# Fitting a minibinder to a rhodanese domain

The target was a rhodanese domain-containing protein from Xanthomonadales: MAFRNLSPADADARARDGSLHLIDVRPSEERSIASAPVTYQGFEDGGLERLLALPKDTPLAFLCHRGGRSAQAAMYFAQQGFSELYNVVGGIDAWSLQVDPTIPRY

The starting design was a helical minibinder of 67 residues: EIDFELNEEIFIENNKEYLENIDEEMLKEFKEFIEIMKPYFTPKQIRFYKKLYEVFEKYYEERKKRR

Predicted starting complex, target first:
Amino acid sequence: MAFRNLSPADADARARDGSLHLIDVRPSEERSIASAPVTYQGFEDGGLERLLALPKDTPLAFLCHRGGRSAQAAMYFAQQGFSELYNVVGGIDAWSLQVDPTIPRY
Amino acid sequence: EIDFELNEEIFIENNKEYLENIDEEMLKEFKEFIEIMKPYFTPKQIRFYKKLYEVFEKYYEERKKRR
């Protein structure tokens, strides 16, 4: 298994306590529609390079709209040698339903 | 970066359940992920992830046949 599943609630809690880095992999236009409190927003402006420079045992969780693109991101980081990887199940859509209903769905 | 042929065998072994549940939306999401990453990918990485898309398509077509 290249990554493990993580609920939106668990992703929120672990991002808050610093036990993982939570990354929103969506393009900036999508992030402007709806956002959750994440550690890293997108890959632009050197963001991808900074993530790839982290120690390979750094716990990383990936967030997208509904969990698909973020699963692909997790597999990509596994290929880059990262060893503790998570996909947020159902993405920001599930986050809106399960954690913070003020986040719009789209 | 590891050669795709070696990575494909390892990928399949490590992700059997994910691949067996692949659907049309997951194929679309994979294409969207490649588009997000294209500005950062080398040509070798682009070729690798396009071949990985073919693996996803293969599992999707096999899943459709079992219906």
């Amino acid at each position: 298994m290249a990554f493990r599943n993580l609920s939106p609630a668990d992703a929120d809690a672990r991002a808050r306590d610093g036990s993982l880095h939570l990354i929103d992999v969506r393009p900036s236009e999508e992030r402007s529609i709806a956002s959750a409190p994440v550690t890293y927003q997108g890959f632009e402006d050197g963001g991808l390079e900074r993530l790839l420079a982290l120690p390979k045992d750094t716990p990383l969780a990936f967030l997208c709209h509904r969990g698909g693109r973020s699963a692909q991101a997790a597999m990509y980081f596994a290929q880059q040698g990262f060893s503790e990887l998570y996909n947020v199940v159902g993405g920001i859509d599930a986050w809106s339903l399960q954690v913070d209903p003020t986040i719009p769905r789209y | 970066e590891i050669d795709f042929e070696l990575n494909e065998e390892i990928f399949i072994e490590n992700n059997k359940e994910y691949l067996e549940n692949i659907d049309e939306e997951m194929l679309k999401e994979f294409k969207e992920f490649i588009e997000i990453m294209k500005p950062y990918f080398t040509p070798k990485q682009i070729r690798f992830y396009k071949k990985l898309y073919e693996v996803f398509e293969k599992y999707y077509e096999e899943r459709k046949k079992r219906r």

Let's begin with the site. The target offered a basic edge at R66 and R69, a helical face bearing Q72, M75, Y76 and Q79, and a hydrophobic patch at F43 and L48. Every structure and outcome here came from a structural model, so the effects are plausible predictions that remain unmeasured.

## The rim and the helical face

The first variant combined N14F, E17Y and F30L. Binder N14 had touched target M1, E17 had no steady partner, and F30 lay against target Q72. The modelled interaction got much stronger, and this became the incumbent. The binder shifted, pairing D23 with target R66 and hydrogen-bonding E29 to target H65. That reseating may explain the gain, though no single replacement could be credited.

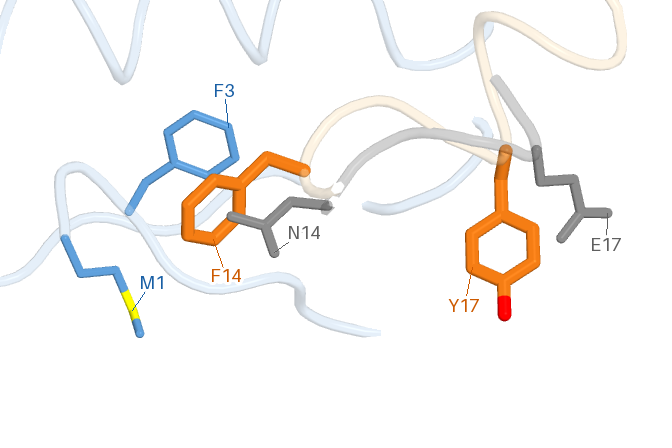
N14F and E17Y near target M1 and F3, with the old binder overlaid on the new pose, old side chains gray, new ones orange and target residues blue. In every panel, a dashed line is a polar contact in that particular model; a bond that most other predictions lack is treated as absent in the text.

Next came Q45S, L52V and F56L. Binder Q45 had touched target Y76 and hydrogen-bonded to target Q79, while L52 and, faintly, F56 met target Q72. This variant ranked lower. All three smaller side chains made little or no contact, probably for lack of reach.

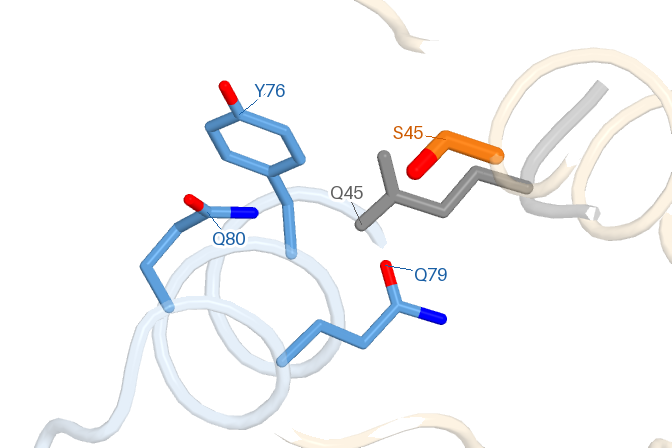
Q45S with target Y76, Q79 and Q80.

F4L, Y40N and Y49S replaced an unengaged phenylalanine and two tyrosines, Y40 against target L48 and E49, and Y49 hydrogen-bonded to target Y76 and Q79. Predicted binding weakened. Although L4 found target A78 and Q79, N40 let go of target E49 and S49 only grazed target Q72. Losing the rings probably outweighed the new packing.

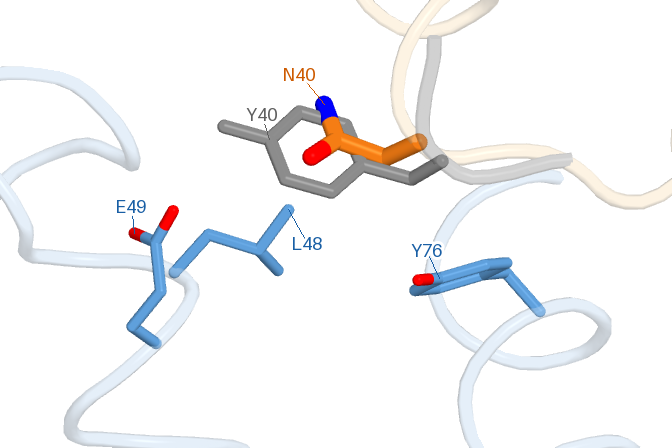
Y40N with target L48, E49 and Y76.

D23Q, F33Y and Y49R altered the salt bridge to target R66, the ring nestled among target V25, F43, R69, Q72 and A73, and the tyrosine beside target Q79. The variant ranked far lower and could not be placed reliably. An extra hydroxyl may have suited that pocket poorly, but the other replacements were suspects too.

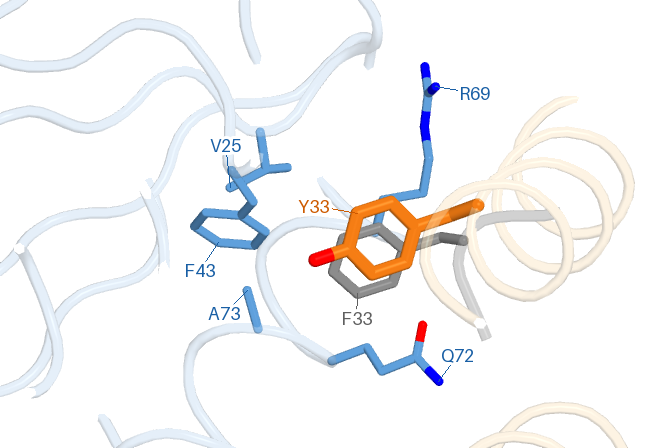
F33Y with target V25, F43, R69, Q72 and A73.

L30F, Y49A and L52A changed two leucines resting on target Q72, along with that same tyrosine. The modelled interaction got weaker. F30 spread across target G68, R69 and Q72, but both alanines merely brushed target Q72, suggesting that the binder's fourth helix had lost useful packing.

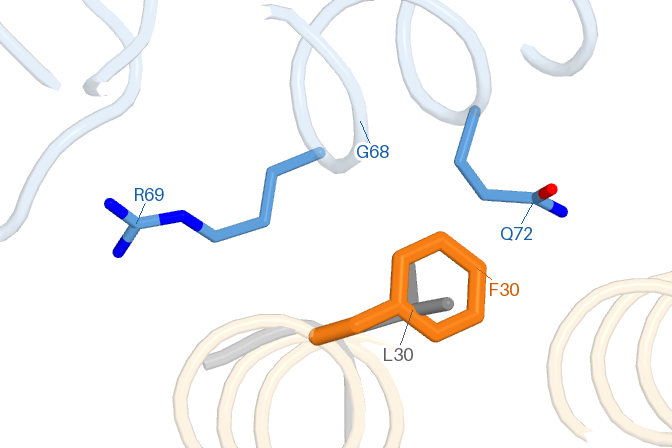
L30F with target G68, R69 and Q72.

With F4I, Y18M and Y49I, the binder gave up unengaged F4, the ring over target G67 and G68, and the one beside target Q79. Predicted binding fell sharply. In a shifted pose, M18 still reached target G68, but I49 lacked the tyrosine's hydrogen bonds. Hydrophobicity alone may not have sufficed at position 49.

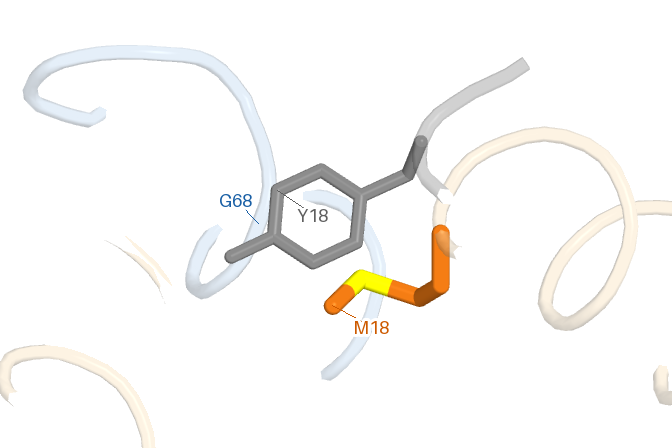
Y18M near target G68, with the old binder overlaid on the new pose.

## The basic edge and the hydrophobic patch

F11N, F14M and D23W replaced residues that had, respectively, grazed target Q72, touched target M1 and paired with target R66. The result ranked far lower, with no dependable pose. Losing aromatic bulk and a complementary charge was one plausible cause.

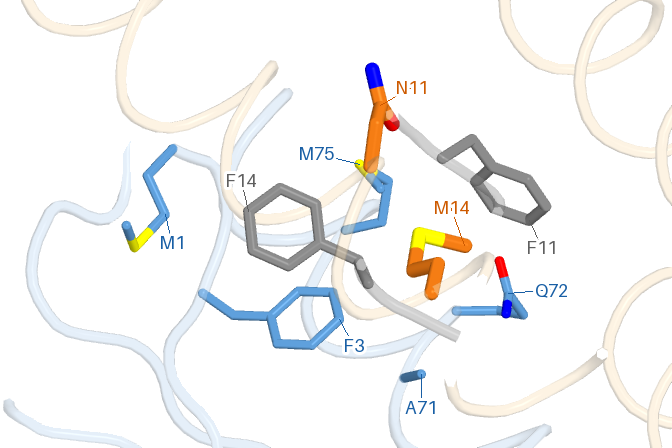
F14M and F11N overlaid on the earlier pose, near target M1, F3, Q72 and M75.

Then came L30S, M37F and F41G. Binder L30 had met target Q72, M37 had spanned target F43, L48 and Y76, and F41 had leaned on target Y76. This combination was predicted to weaken binding greatly, and its placement was uncertain. Serine and glycine removed hydrophobic surface, while a rigid ring may have fitted less easily than flexible methionine.

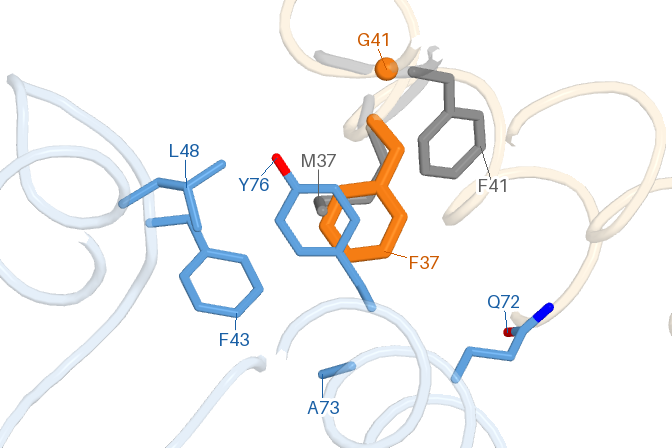
M37F and F41G with target F43, L48 and Y76.

E1F, E25L and L52H changed the free terminus, another salt bridge to target R66, and a contact with target Q72. The ranking hardly moved, so the incumbent stayed. H52 hydrogen-bonded to target Q72 and touched target M75, perhaps offsetting the lost bridge.

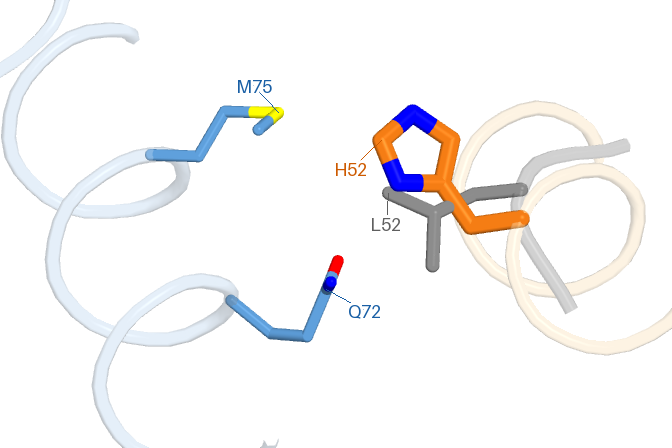
L52H with target Q72 and M75.

In E1D, Q45R and F56I, the main contact at stake was binder Q45 against target Y76 and Q79; E1 was free and F56 only skimmed target Q72. The modelled interaction got much weaker. R45 kept a hydrogen bond to target Q79, but the binder moved and lost both bridges to target R66, a likely cost.

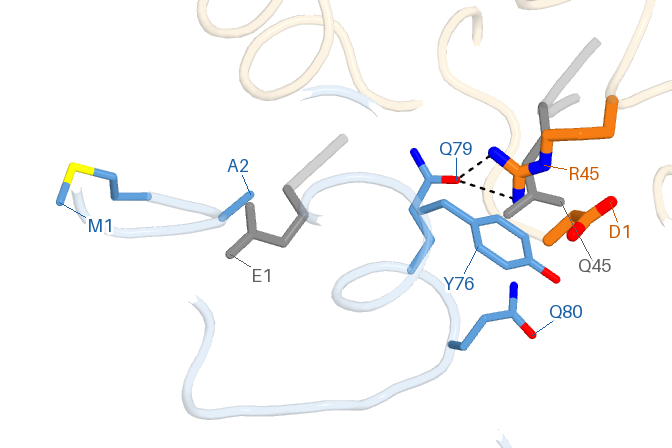
Q45R and E1D with target Y76, Q79 and Q80.

E1P, Y18V and L30F altered the terminus, the ring over target G67 and G68, and the leucine on target Q72. Predicted binding was essentially unchanged, and the variant was set aside. V18 lost contact and D23 left target R66, but the shifted pose brought binder I10 onto target A2, A78 and Q79, possibly compensating.

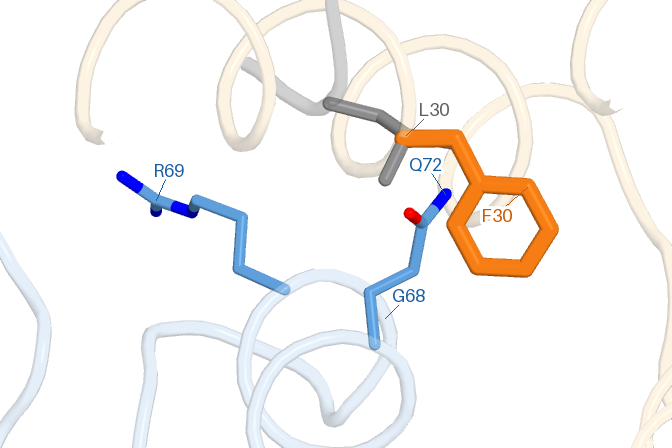
L30F with target G68, R69 and Q72.

E25W, M37Y and Y40F replaced a partner of target R66 and two neighbors of target L48. This variant ranked far below the incumbent, and the model could not settle on a pose. Crowding at position 37 may have contributed, as may removing the charge at 25 and the hydroxyl at 40.

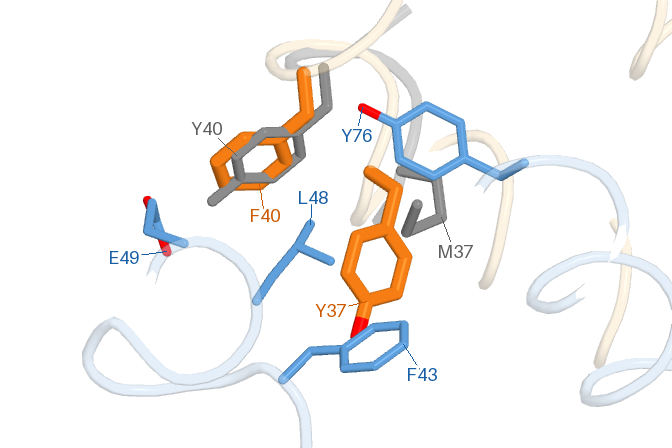
M37Y and Y40F overlaid on the earlier pose, near target F43, L48, E49 and Y76.

What about E5D, F41L and F56M? Binder E5 had no steady contact, F41 rested on target Y76, and F56 brushed target Q72. Predicted binding dropped steeply. L41 still met target Y76, but neighboring Y40 lost target E49. The phenylalanines may have supported the binder's shape, though the contacts hardly explained so large a drop.

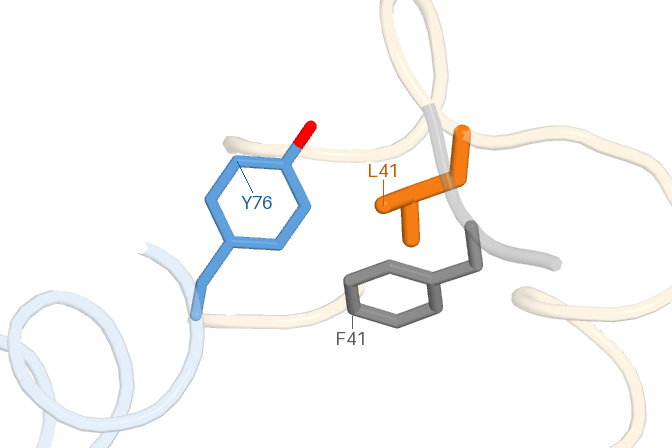
F41L with target Y76.

## The periphery and the central contacts

F14Y, D23M and Q45I changed the partners of target M1, R66 and Q79, respectively. The modelled interaction weakened greatly. Y14 moved to target A2 as the pose shifted, while M23 and I45 made no steady contact. Nonpolar side chains could supply neither the salt bridge nor the hydrogen bond, which probably mattered.

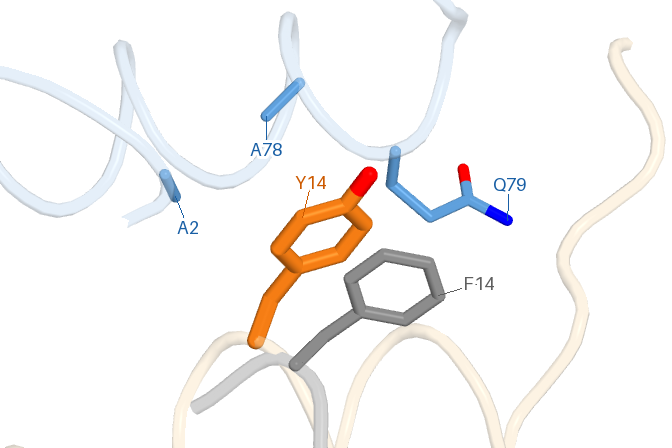
F14Y near target A2, A78 and Q79, with the old binder overlaid on the new pose.

D3N, I10A and E13S all replaced residues without steady target contacts. The variant ranked higher and became the incumbent. S13 grazed target N5, L30 gained target G68, Y49 gained target Q72, and L52 traded target Q72 for M75. Smaller side chains on the first helix may have let the binder settle better.

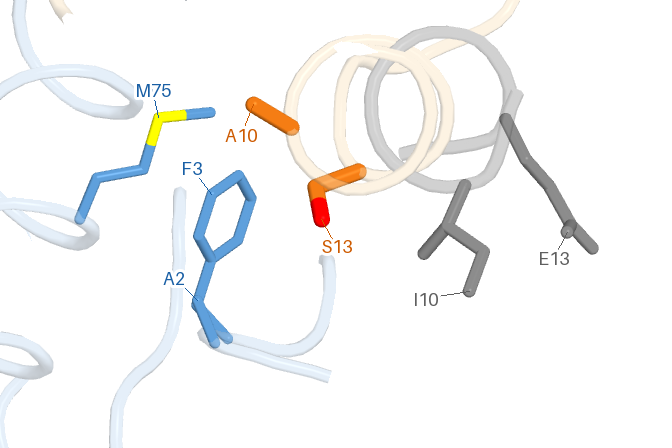
E13S and I10A near target A2, F3 and M75, with the old binder overlaid on the new pose.

On that background came E1G, I36M and Y40H. Only Y40 had been engaged, touching target L48 and making a backbone hydrogen bond with target Y76. Predicted binding was much weaker. M36 reached target V25, P27 and R69, and H40 met target F43 and E44, but binder Y18 lost the target's R66 to G68 loop. The new contacts apparently came with a poorer overall fit.

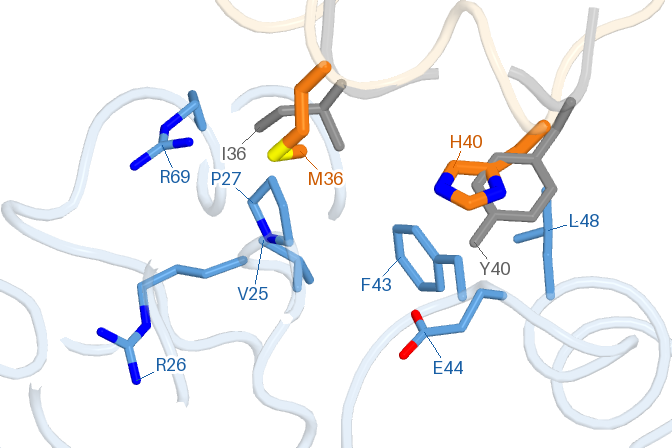
Y40H and I36M near target V25, P27, F43, E44 and R69, with the old binder overlaid on the new pose.

L6A, N7S and K31R involved no residue in steady contact with the target. The modelled interaction got stronger, and all three were carried forward. The new side chains stayed unengaged, while binder Y17 gained target G90. The benefit was presumably indirect, and the contacts left its cause unclear.

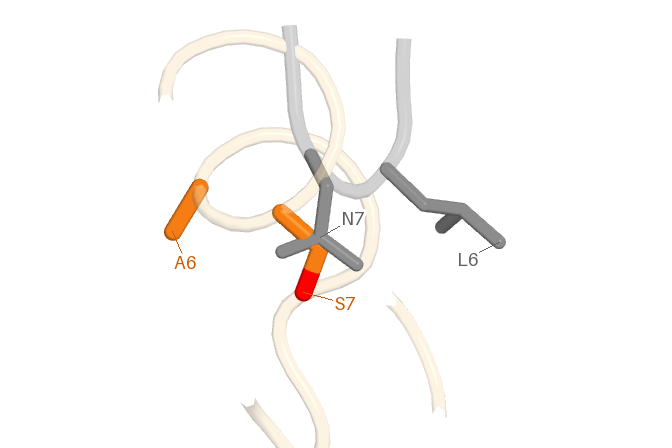
L6A and N7S, with the old binder overlaid on the new pose and no target residue close enough to draw.

A10L, L30F and Y49V changed an alanine now on target M75, the leucine on target G68 and Q72, and the tyrosine spanning target Q72, M75, Y76 and Q79. The variant ranked far lower. It adopted a different pose, with F30 on target Q72 and M75 and V49 touching only target Y76. Losing the tyrosine was again a likely contributor.

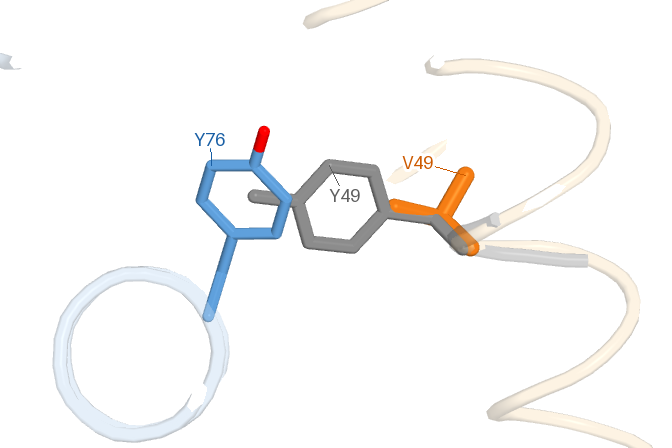
Y49V near target Y76, with the old binder overlaid on the new pose.

## The whole interface

The best design carried N14F, E17Y and F30L, then D3N, I10A and E13S, then L6A, N7S and K31R. It ranked far above the start and had a confidently predicted interface.

Its sequence was: EINFEASEEAFISFNKYYLENIDEEMLKELREFIEIMKPYFTPKQIRFYKKLYEVFEKYYEERKKRR

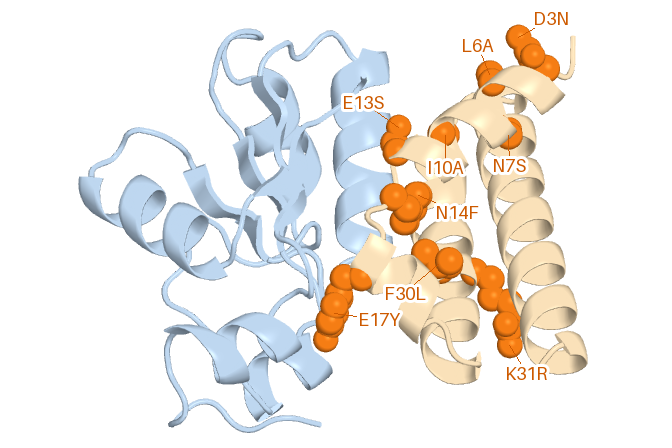
The final complex, with the target pale blue, the binder pale orange and side chains that differ from the start as orange spheres.

So what did this target want? The predictions favored a hydrophobic center on the binder: F33 in the pocket by target V25, F43 and A73, flexible M37 by target L48, and aromatic Y40 and F41 on target L48 and Y76. Along the helical face they favored Q45 and Y49, which combined packing with hydrogen bonds to target Q79. At the basic edge they favored acids, with D23 and E25 facing target R66 and E29 facing target R69, although either bridge to R66 could be lost in a variant that ranked level.

Around these, the preferred design had F14 and small A10 on target M75, and L30 on target G68 and Q72. Because replacements came in groups, each preference remained an inference. Still, the predictions argued against replacing Y49, D23 or Q45, against putting a ring at position 37, and against trading away Y40 or F41.